Biochemist: The target is a creatinase N-terminal domain-containing protein from Candidatus Kaiserbacteria.

Target sequence: MLLTTRTIPGAVLLAKGLNIHTLSVLRPNTVEYLAGSAVGIKIYEIGGVKFWRHVRYQDEAPLYQHIFSSIRHFRYGFALVVKQGKYFHIDPTGKAVYRWRFIDATDVRSDGMSLVQHPKMVGWHRFHVPSGCFADDWSNKK

Starting nanobody, numbered sequentially: QVQLQESGGGLVQAGGSLRLSCAASGNISSLRPMGWYRQAPGKEREFVAAISSNGFTDYADSVKGRFTISRDNAKNTVYLQMNSLKPEDTAVYYCASLNNDYWGQGTQVTVSS

The predicted pose of the binder on its target:
């Protein structure tokens, strides 16, 4: 996958095939876009604290007002974000899709699934992001 | 940092088998789920299989029962055993960290009828 970045004066950096970890090392006020996407990620720094928002390509207007400590690009309609050390997914309006909060998670796959870790569950589990449900957690209980 | 390199692709007849390898630089056993995606010409990249550091595996419905993902932590390598191959499996196969932090460059698999 090839990522491209378009910047406004004072912003820096191309990101090619890079992830949110790479974005966290970018300078403040940089914007990164996936190729062909009208939504990018802008990095802000206030008082030495970095935060991230999704922004429109044309004018860098934020899609929502609240902030996250880390975000990923939208994939299949959802984006993985981190707030207060917890992972979860948001929709394009910036709203959490479910109330679960995870200690680690993946981007959404083409089948709507993410792999997630929860502190009360051992290992990784399939989670259906659009419905906000674990795929296989209760189906076999009696 | 993790860098990923795929190998094992090639041309194979329908019904045949291939084994793909993904060599990782760095320690992949303790951190993140690894997996395989594929992209056929003119299509979006799609999920194929995943394996967690503790051995949990998951598969796309289209490959379940035919493909097996495994890992060898001593060799820092993830494998995809592909059996009963179909022309529809023709694609470039990518190894990835499943949080999509790191991607390989891809290996071509072509299944002829």
């Amino acid at each position: 996958m090839l990522l491209t970045t378009r910047t406004i004066p004072g912003a820096v950096l191309l990101a090619k095939g890079l992830n949110i970890h790479t974005l966290s090392v970018l300078r403040p006020n940089t914007v990164e876009y996936l190729a062909g996407s009208a939504v990018g990620i802008k990095i802000y720094e206030i008082g030495g604290v970095k935060f991230w928002r999704h922004v429109r390509y044309q004018d860098e207007a934020p899609l929502y007002q609240h902030i996250f400590s880390s975000i990923r690009h939208f994939r299949y309609g959802f984006a993985l974000v981190v707030k207060q050390g917890k992972y979860f997914h948001i929709d394009p309006t910036g709203k959490a899709v479910y109330r679960w909060r995870f200690i680690d998670a993946t981007d959404v796959r083409s089948d709507g699934m993410s792999l997630v870790q929860h502190p009360k569950m051992v290992g990784w589990h399939r989670f259906h992001v659009p419905s906000g449900c674990f795929a296989d957690d209760w189906s076999n209980k009696k | 940092q993790v860098q990923l390199q795929e190998s094992g692709g090639g041309l194979v007849q329908a019904g045949g088998s291939l084994r793909l390898s993904c060599a990782a630089s760095g320690n992949i056993s303790s951190l993140r789920p690894m997996g395989w995606y594929r992209q056929a010409p003119g299509k979006e990249r799609e999920f194929v299989a995943a394996i967690s550091s503790n051995g949990f595996t998951d598969y796309a419905d289209s490959v379940k029962g035919r493909f097996t993902i495994s890992r060898d932590n001593a060799k820092n390598t993830v494998y995809l055993q592909m059996n009963s191959l179909k022309p529809e499996d023709t694609a470039v196969y990518y190894c990835a960290s499943l949080n999509n932090d790191y991607w390989g460059q891809g290996t071509q698999v072509t299944v002829s009828s």

Structural biologist: All structures and outcomes here come from a prediction model, with no binding measured.

Biochemist: What happens with valine in place of Asp58 and lysine in place of Tyr102?

Structural biologist: Asp58, in CDR2, forms salt bridges with the target's Arg109 and Arg126, while Tyr102, in CDR3, grazes its Asn19 and His21. The pair is predicted to impair binding, and no reliable pose emerges. Losing the salt bridges is a plausible cause, though the lysine may contribute.

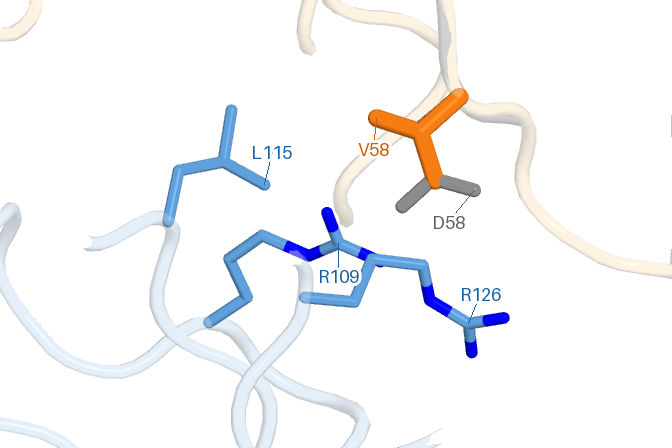
Valine in place of Asp58, overlaid on the earlier pose near target Arg109 and Arg126, with old side chain gray, new orange and target residues blue. Each close-up shows one of several predicted models, with close polar atoms joined by dashes; the text follows the consensus of the predictions, so the two can differ.

Biochemist: And arginine in place of Pro33?

Structural biologist: Pro33, in CDR1, rests against the target's Trp124. The modelled interaction gets weaker, and the binder cannot be placed with confidence. A long, charged side chain probably fits poorly beside that indole ring.

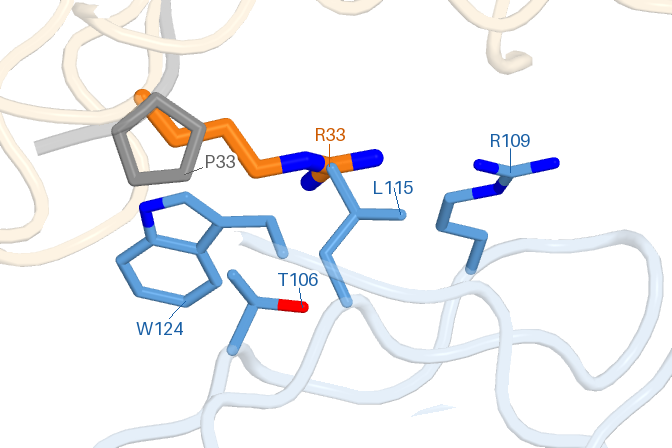
Arginine in place of Pro33, overlaid on the earlier pose near target Leu115 and Trp124.

Biochemist: What about alanine in place of Ser52 with leucine in place of Phe56?

Structural biologist: Both are in CDR2. Ser52 lies against the target's Trp124, and Phe56 only brushes its Leu115, Trp124 and Arg126. This variant is predicted to improve binding and becomes the running best. The pose shifts: Ala52 stays on Trp124, Leu56 packs against target Trp124, His125 and Arg126, and the binder's Arg32 and Asn54 also reach Trp124. Snugger nonpolar packing may be responsible, but neither substitution can be credited alone.

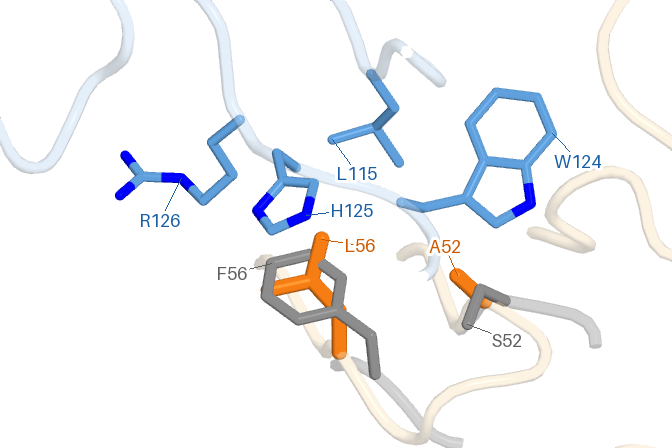
Alanine in place of Ser52 and leucine in place of Phe56, with target Trp124, His125 and Arg126.

Biochemist: From there, glutamine in place of Pro33 and tyrosine in place of Asn99?

Structural biologist: Pro33 now touches the target's Leu115 and Trp124. Asn99, in CDR3, hydrogen-bonds with target Arg72, Ala105 and Asp107. Predicted binding is impaired. The binder adopts a different pose, with Gln33 on target Asp137 and Tyr99 on target Ser131 and Trp138, suggesting that the original site accommodates at least one of these larger residues poorly.

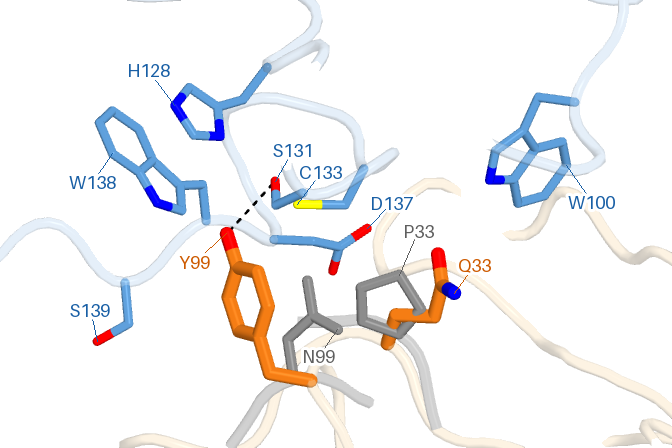
Glutamine in place of Pro33 and tyrosine in place of Asn99 near target Ser131, Asp137 and Trp138, with the old binder overlaid on the new pose.

Biochemist: How about valine in place of Pro33 and aspartate in place of Asn54?

Structural biologist: Pro33 again starts on the target's Leu115 and Trp124. Asn54, in CDR2, contacts target Gly123 and Trp124, hydrogen-bonding to the latter's backbone. The modelled interaction gets stronger, making this the running best. Val33 packs against target Thr106 and Trp124, Asp54 keeps the backbone bond, and the binder's Ser53 gains a hydrogen bond to Trp124. Compact valine may seat the loops better, although the aspartate could matter as much.

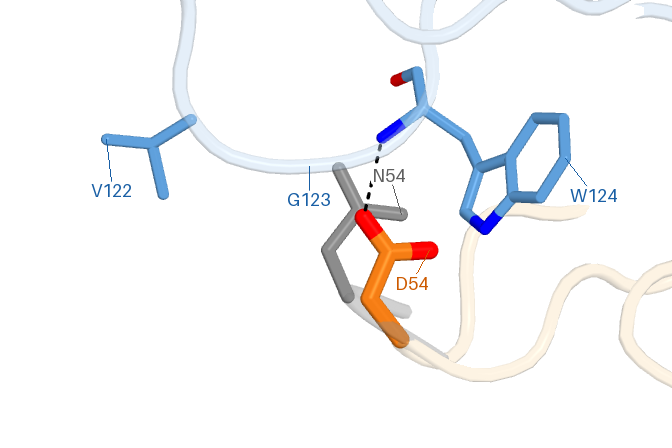
Aspartate in place of Asn54, beside target Gly123 and Trp124.

Biochemist: Then isoleucine in place of Val33?

Structural biologist: Val33 sits against the target's Thr106 and Trp124. Isoleucine is predicted to impair binding. It keeps Trp124 but trades Thr106 for target Leu115. With only one carbon added, the result suggests that room here is limited.

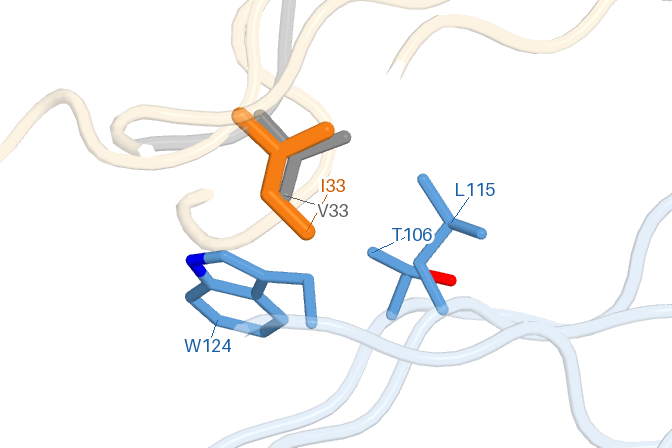
Isoleucine in place of Val33, among target Thr106, Leu115 and Trp124.

Biochemist: What does tyrosine in place of Asp58 do, together with valine in place of Leu98?

Structural biologist: Asp58 pairs with the target's Arg109 and Arg126. Leu98, in CDR3, touches target Thr106 and makes a backbone hydrogen bond to target Arg72. The modelled interaction gets much weaker, with no dependable pose. Tyrosine cannot replace the charge pairing, which may explain it, but the valine's share is unknown.

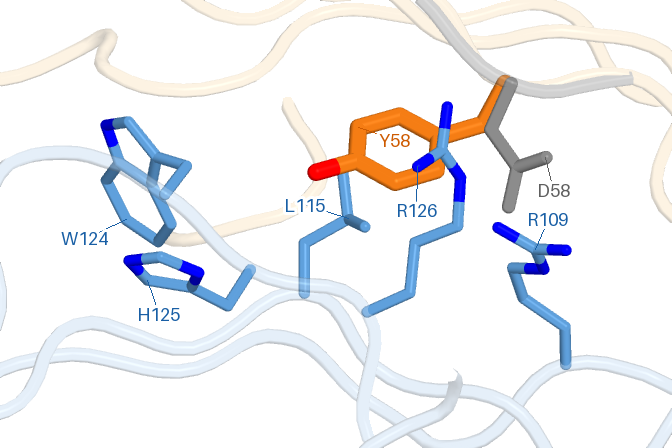
Tyrosine in place of Asp58, overlaid on the earlier pose near target Arg109 and Arg126.

Biochemist: And asparagine in place of Leu56 with tryptophan in place of Tyr102?

Structural biologist: Leu56 lies on the target's Trp124 and His125. Tyr102 here contacts target Asn19 and hydrogen-bonds to target His21. Together they are predicted to impair binding. Asn56 exchanges its packing for a hydrogen bond to the Trp124 backbone, and Trp102 retains only Asn19. Lost nonpolar contact at 56 is one possible reason, though both positions give something up.

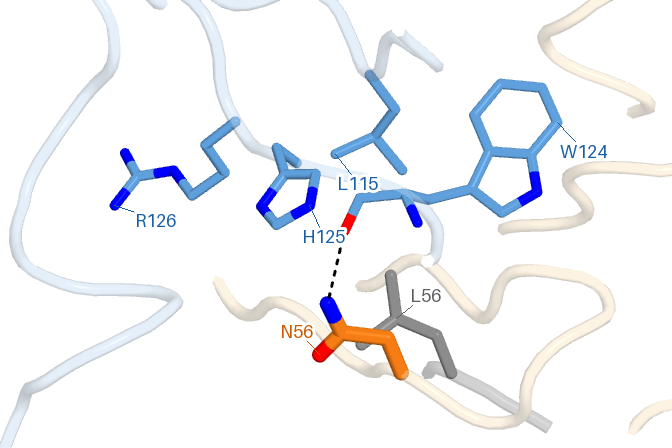
Asparagine in place of Leu56, near target Trp124 and His125.

Biochemist: What about serine in place of Arg32 and alanine in place of Tyr102?

Structural biologist: Arg32, in CDR1, forms a salt bridge with the target's Asp104 and leans on its Trp124, while Tyr102 touches its Asn19 and His21. Predicted binding is essentially unchanged, so the running best stays. Ser32 keeps only Trp124, Ala102 has no lasting contact, and the binder's Trp103 picks up target Gly17. The lost contacts seem dispensable, unless that gain offsets them.

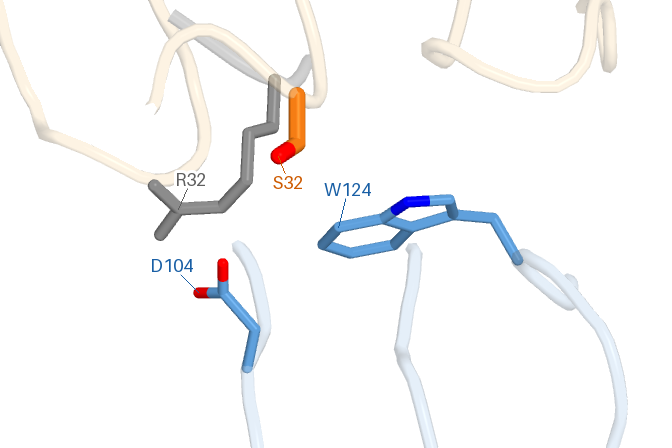
Serine in place of Arg32, with target Asp104 and Trp124.

Biochemist: What does asparagine in place of Asp58 do by itself?

Structural biologist: Asp58 holds the salt bridges to the target's Arg109 and Arg126. The substitution is predicted to impair binding severely, leaving no credible pose. Asparagine is nearly the same shape but neutral, so the negative charge is probably what these arginines need.

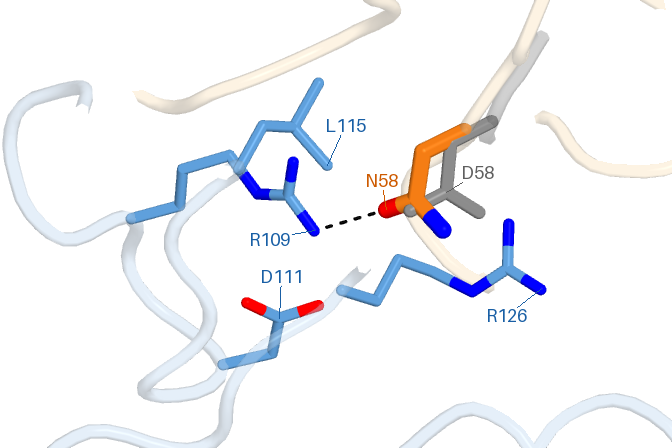
Asparagine in place of Asp58, near target Arg109 and Arg126.

Biochemist: And lysine in place of Arg32 with glutamate in place of Asp101?

Structural biologist: Arg32 contacts the target's Asp104 and Trp124. Asp101, in CDR3, touches target Asn19 and Arg72 and pairs with target Arg75, close to the like-charged target Asp107. The modelled interaction holds about level, and neither substitution is kept. Lys32 retains Trp124 without the salt bridge, Glu101 still pairs with Arg75, and the binder's Arg45 and Trp103 reach target Leu14. Both positions appear to tolerate a similar residue.

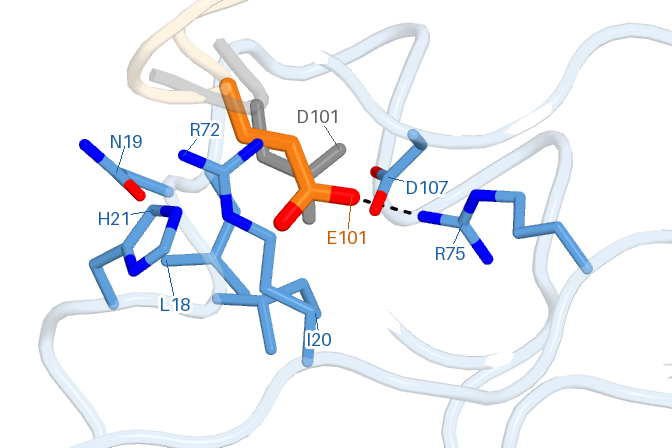
Glutamate in place of Asp101, with target Arg72, Arg75 and Asp107.

Biochemist: How does valine in place of Ala52 fare?

Structural biologist: Ala52 sets its methyl group against the target's Trp124. With valine, the modelled interaction gets far weaker. Val52 still touches the tryptophan, but the binder's Ser53 loses its hydrogen bond to it and Asp54 no longer packs there. The added bulk probably pushes the neighbouring loop residues away.

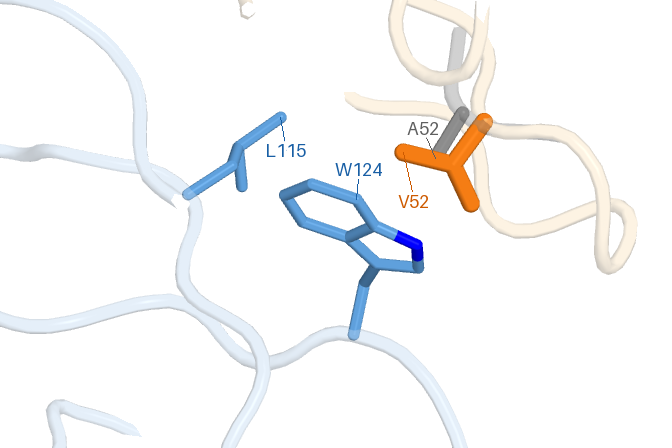
Valine in place of Ala52, near target Leu115 and Trp124.

Biochemist: And arginine in place of Ser30?

Structural biologist: Ser30, in CDR1, has no persistent contact with the target. Arginine is predicted to improve binding, and this variant becomes the running best. Arg30 makes no steady contact either, so the contacts do not explain the gain.

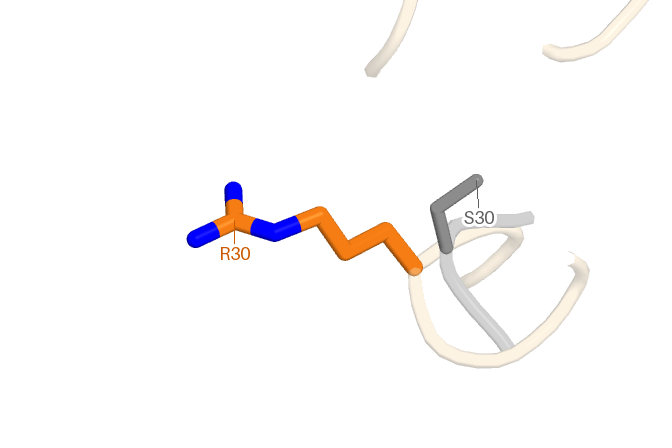
Arginine in place of Ser30, with no target residue near enough to draw.

Biochemist: What about lysine in place of Asn99 and leucine in place of Tyr102?

Structural biologist: Asn99 now hydrogen-bonds to the target's Asp104 and, through its backbone, to target Arg72. Tyr102 just skims target Ala15 and Asn19. The modelled interaction weakens. Lys99 keeps the Arg72 bond, forms a salt bridge with Asp104 and reaches target Ala105 and Thr106, while Leu102 makes no stable contact. The pose shifts and the binder's Asp54 leaves target Gly123, so the new contacts may come at a cost to the overall fit.

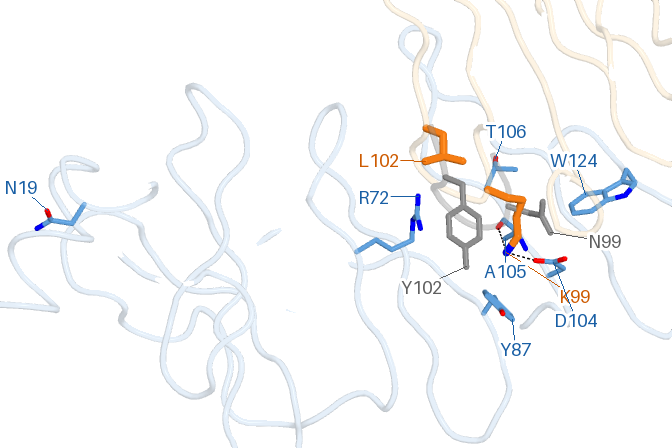
Lysine in place of Asn99 and leucine in place of Tyr102, with target Asn19, Arg72 and Asp104.

Biochemist: And alanine in place of Thr57 with tryptophan in place of Asp58?

Structural biologist: Thr57, in CDR2, scarcely meets the target's Arg126. Asp58 packs against that arginine and forms a salt bridge with target Arg109. This pair is predicted to impair binding sharply, and the pose becomes uncertain. That fits a need for negative charge at 58, though the alanine's effect is not separated.

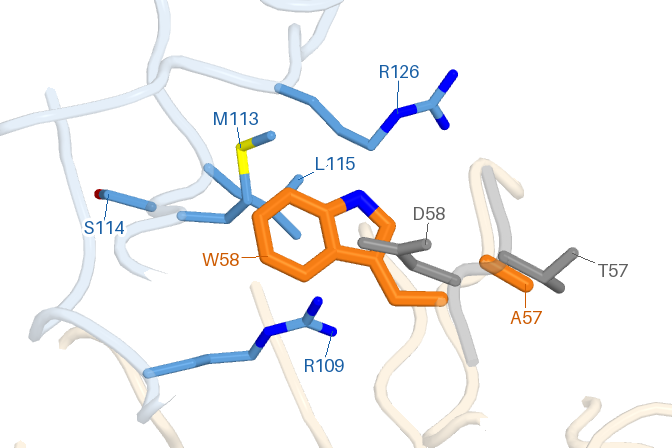
Alanine in place of Thr57 and tryptophan in place of Asp58, near target Arg109 and Arg126.

Biochemist: What happens with serine in place of Ala52 and asparagine in place of Asp54?

Structural biologist: These restore two starting residues. Ala52 touches the target's Trp124, and Asp54 contacts its Gly123 and Trp124, bonding to the latter's backbone. The modelled interaction gets much weaker. Ser52 stays on Trp124, but Asn54 keeps only Gly123. The loop's hold on the tryptophan seems to loosen, through either substitution or both.

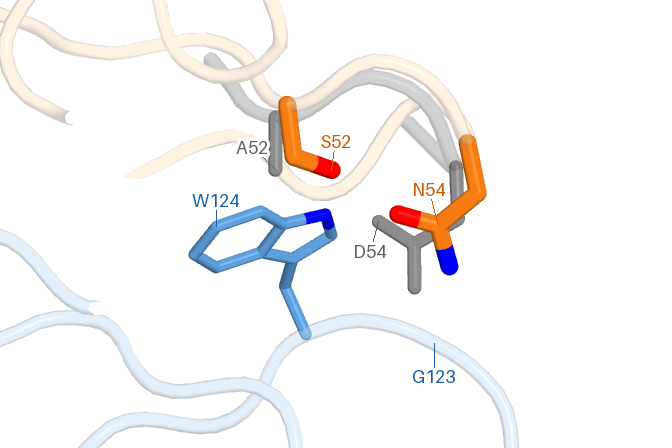
Serine in place of Ala52 and asparagine in place of Asp54, with target Gly123 and Trp124.

Biochemist: Which design comes out best overall?

Structural biologist: The one carrying Arg30, Val33, Ala52, Asp54 and Leu56. It is predicted to bind far better than the start, with moderate confidence in the interface.

Its sequence: QVQLQESGGGLVQAGGSLRLSCAASGNISRLRVMGWYRQAPGKEREFVAAIASDGLTDYADSVKGRFTISRDNAKNTVYLQMNSLKPEDTAVYYCASLNNDYWGQGTQVTVSS

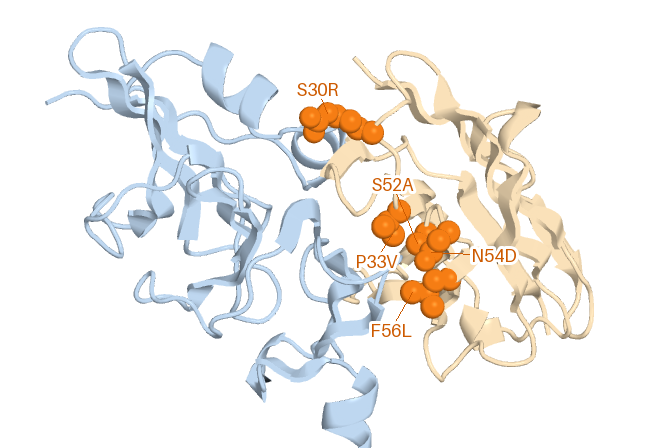
The final complex, with the target pale blue, the binder pale orange and side chains that differ from the start as orange spheres.

Biochemist: So what does this target want from a binder?

Structural biologist: The predictions favor an aspartate at binder position 58, facing the target's Arg109 and Arg126, and a close fit around the target's Trp124. That fit uses compact valine at 33, small alanine at 52, nonpolar leucine at 56, and hydrogen bonds from Ser53 and Asp54, although the kept substitutions there arrive in pairs. In CDR3, Leu98 and Asn99 make backbone hydrogen bonds to target Arg72, and an acidic residue at 101 meets target Arg75. Positions 32 and 102 look more forgiving, and arginine at 30 is favored for unclear reasons.

The predictions argue against removing the charge at 58 or going larger than valine at 33 or alanine at 52. Less certainly, since these come from paired substitutions, they disfavor a polar residue at 56 and a long or bulky one at 99.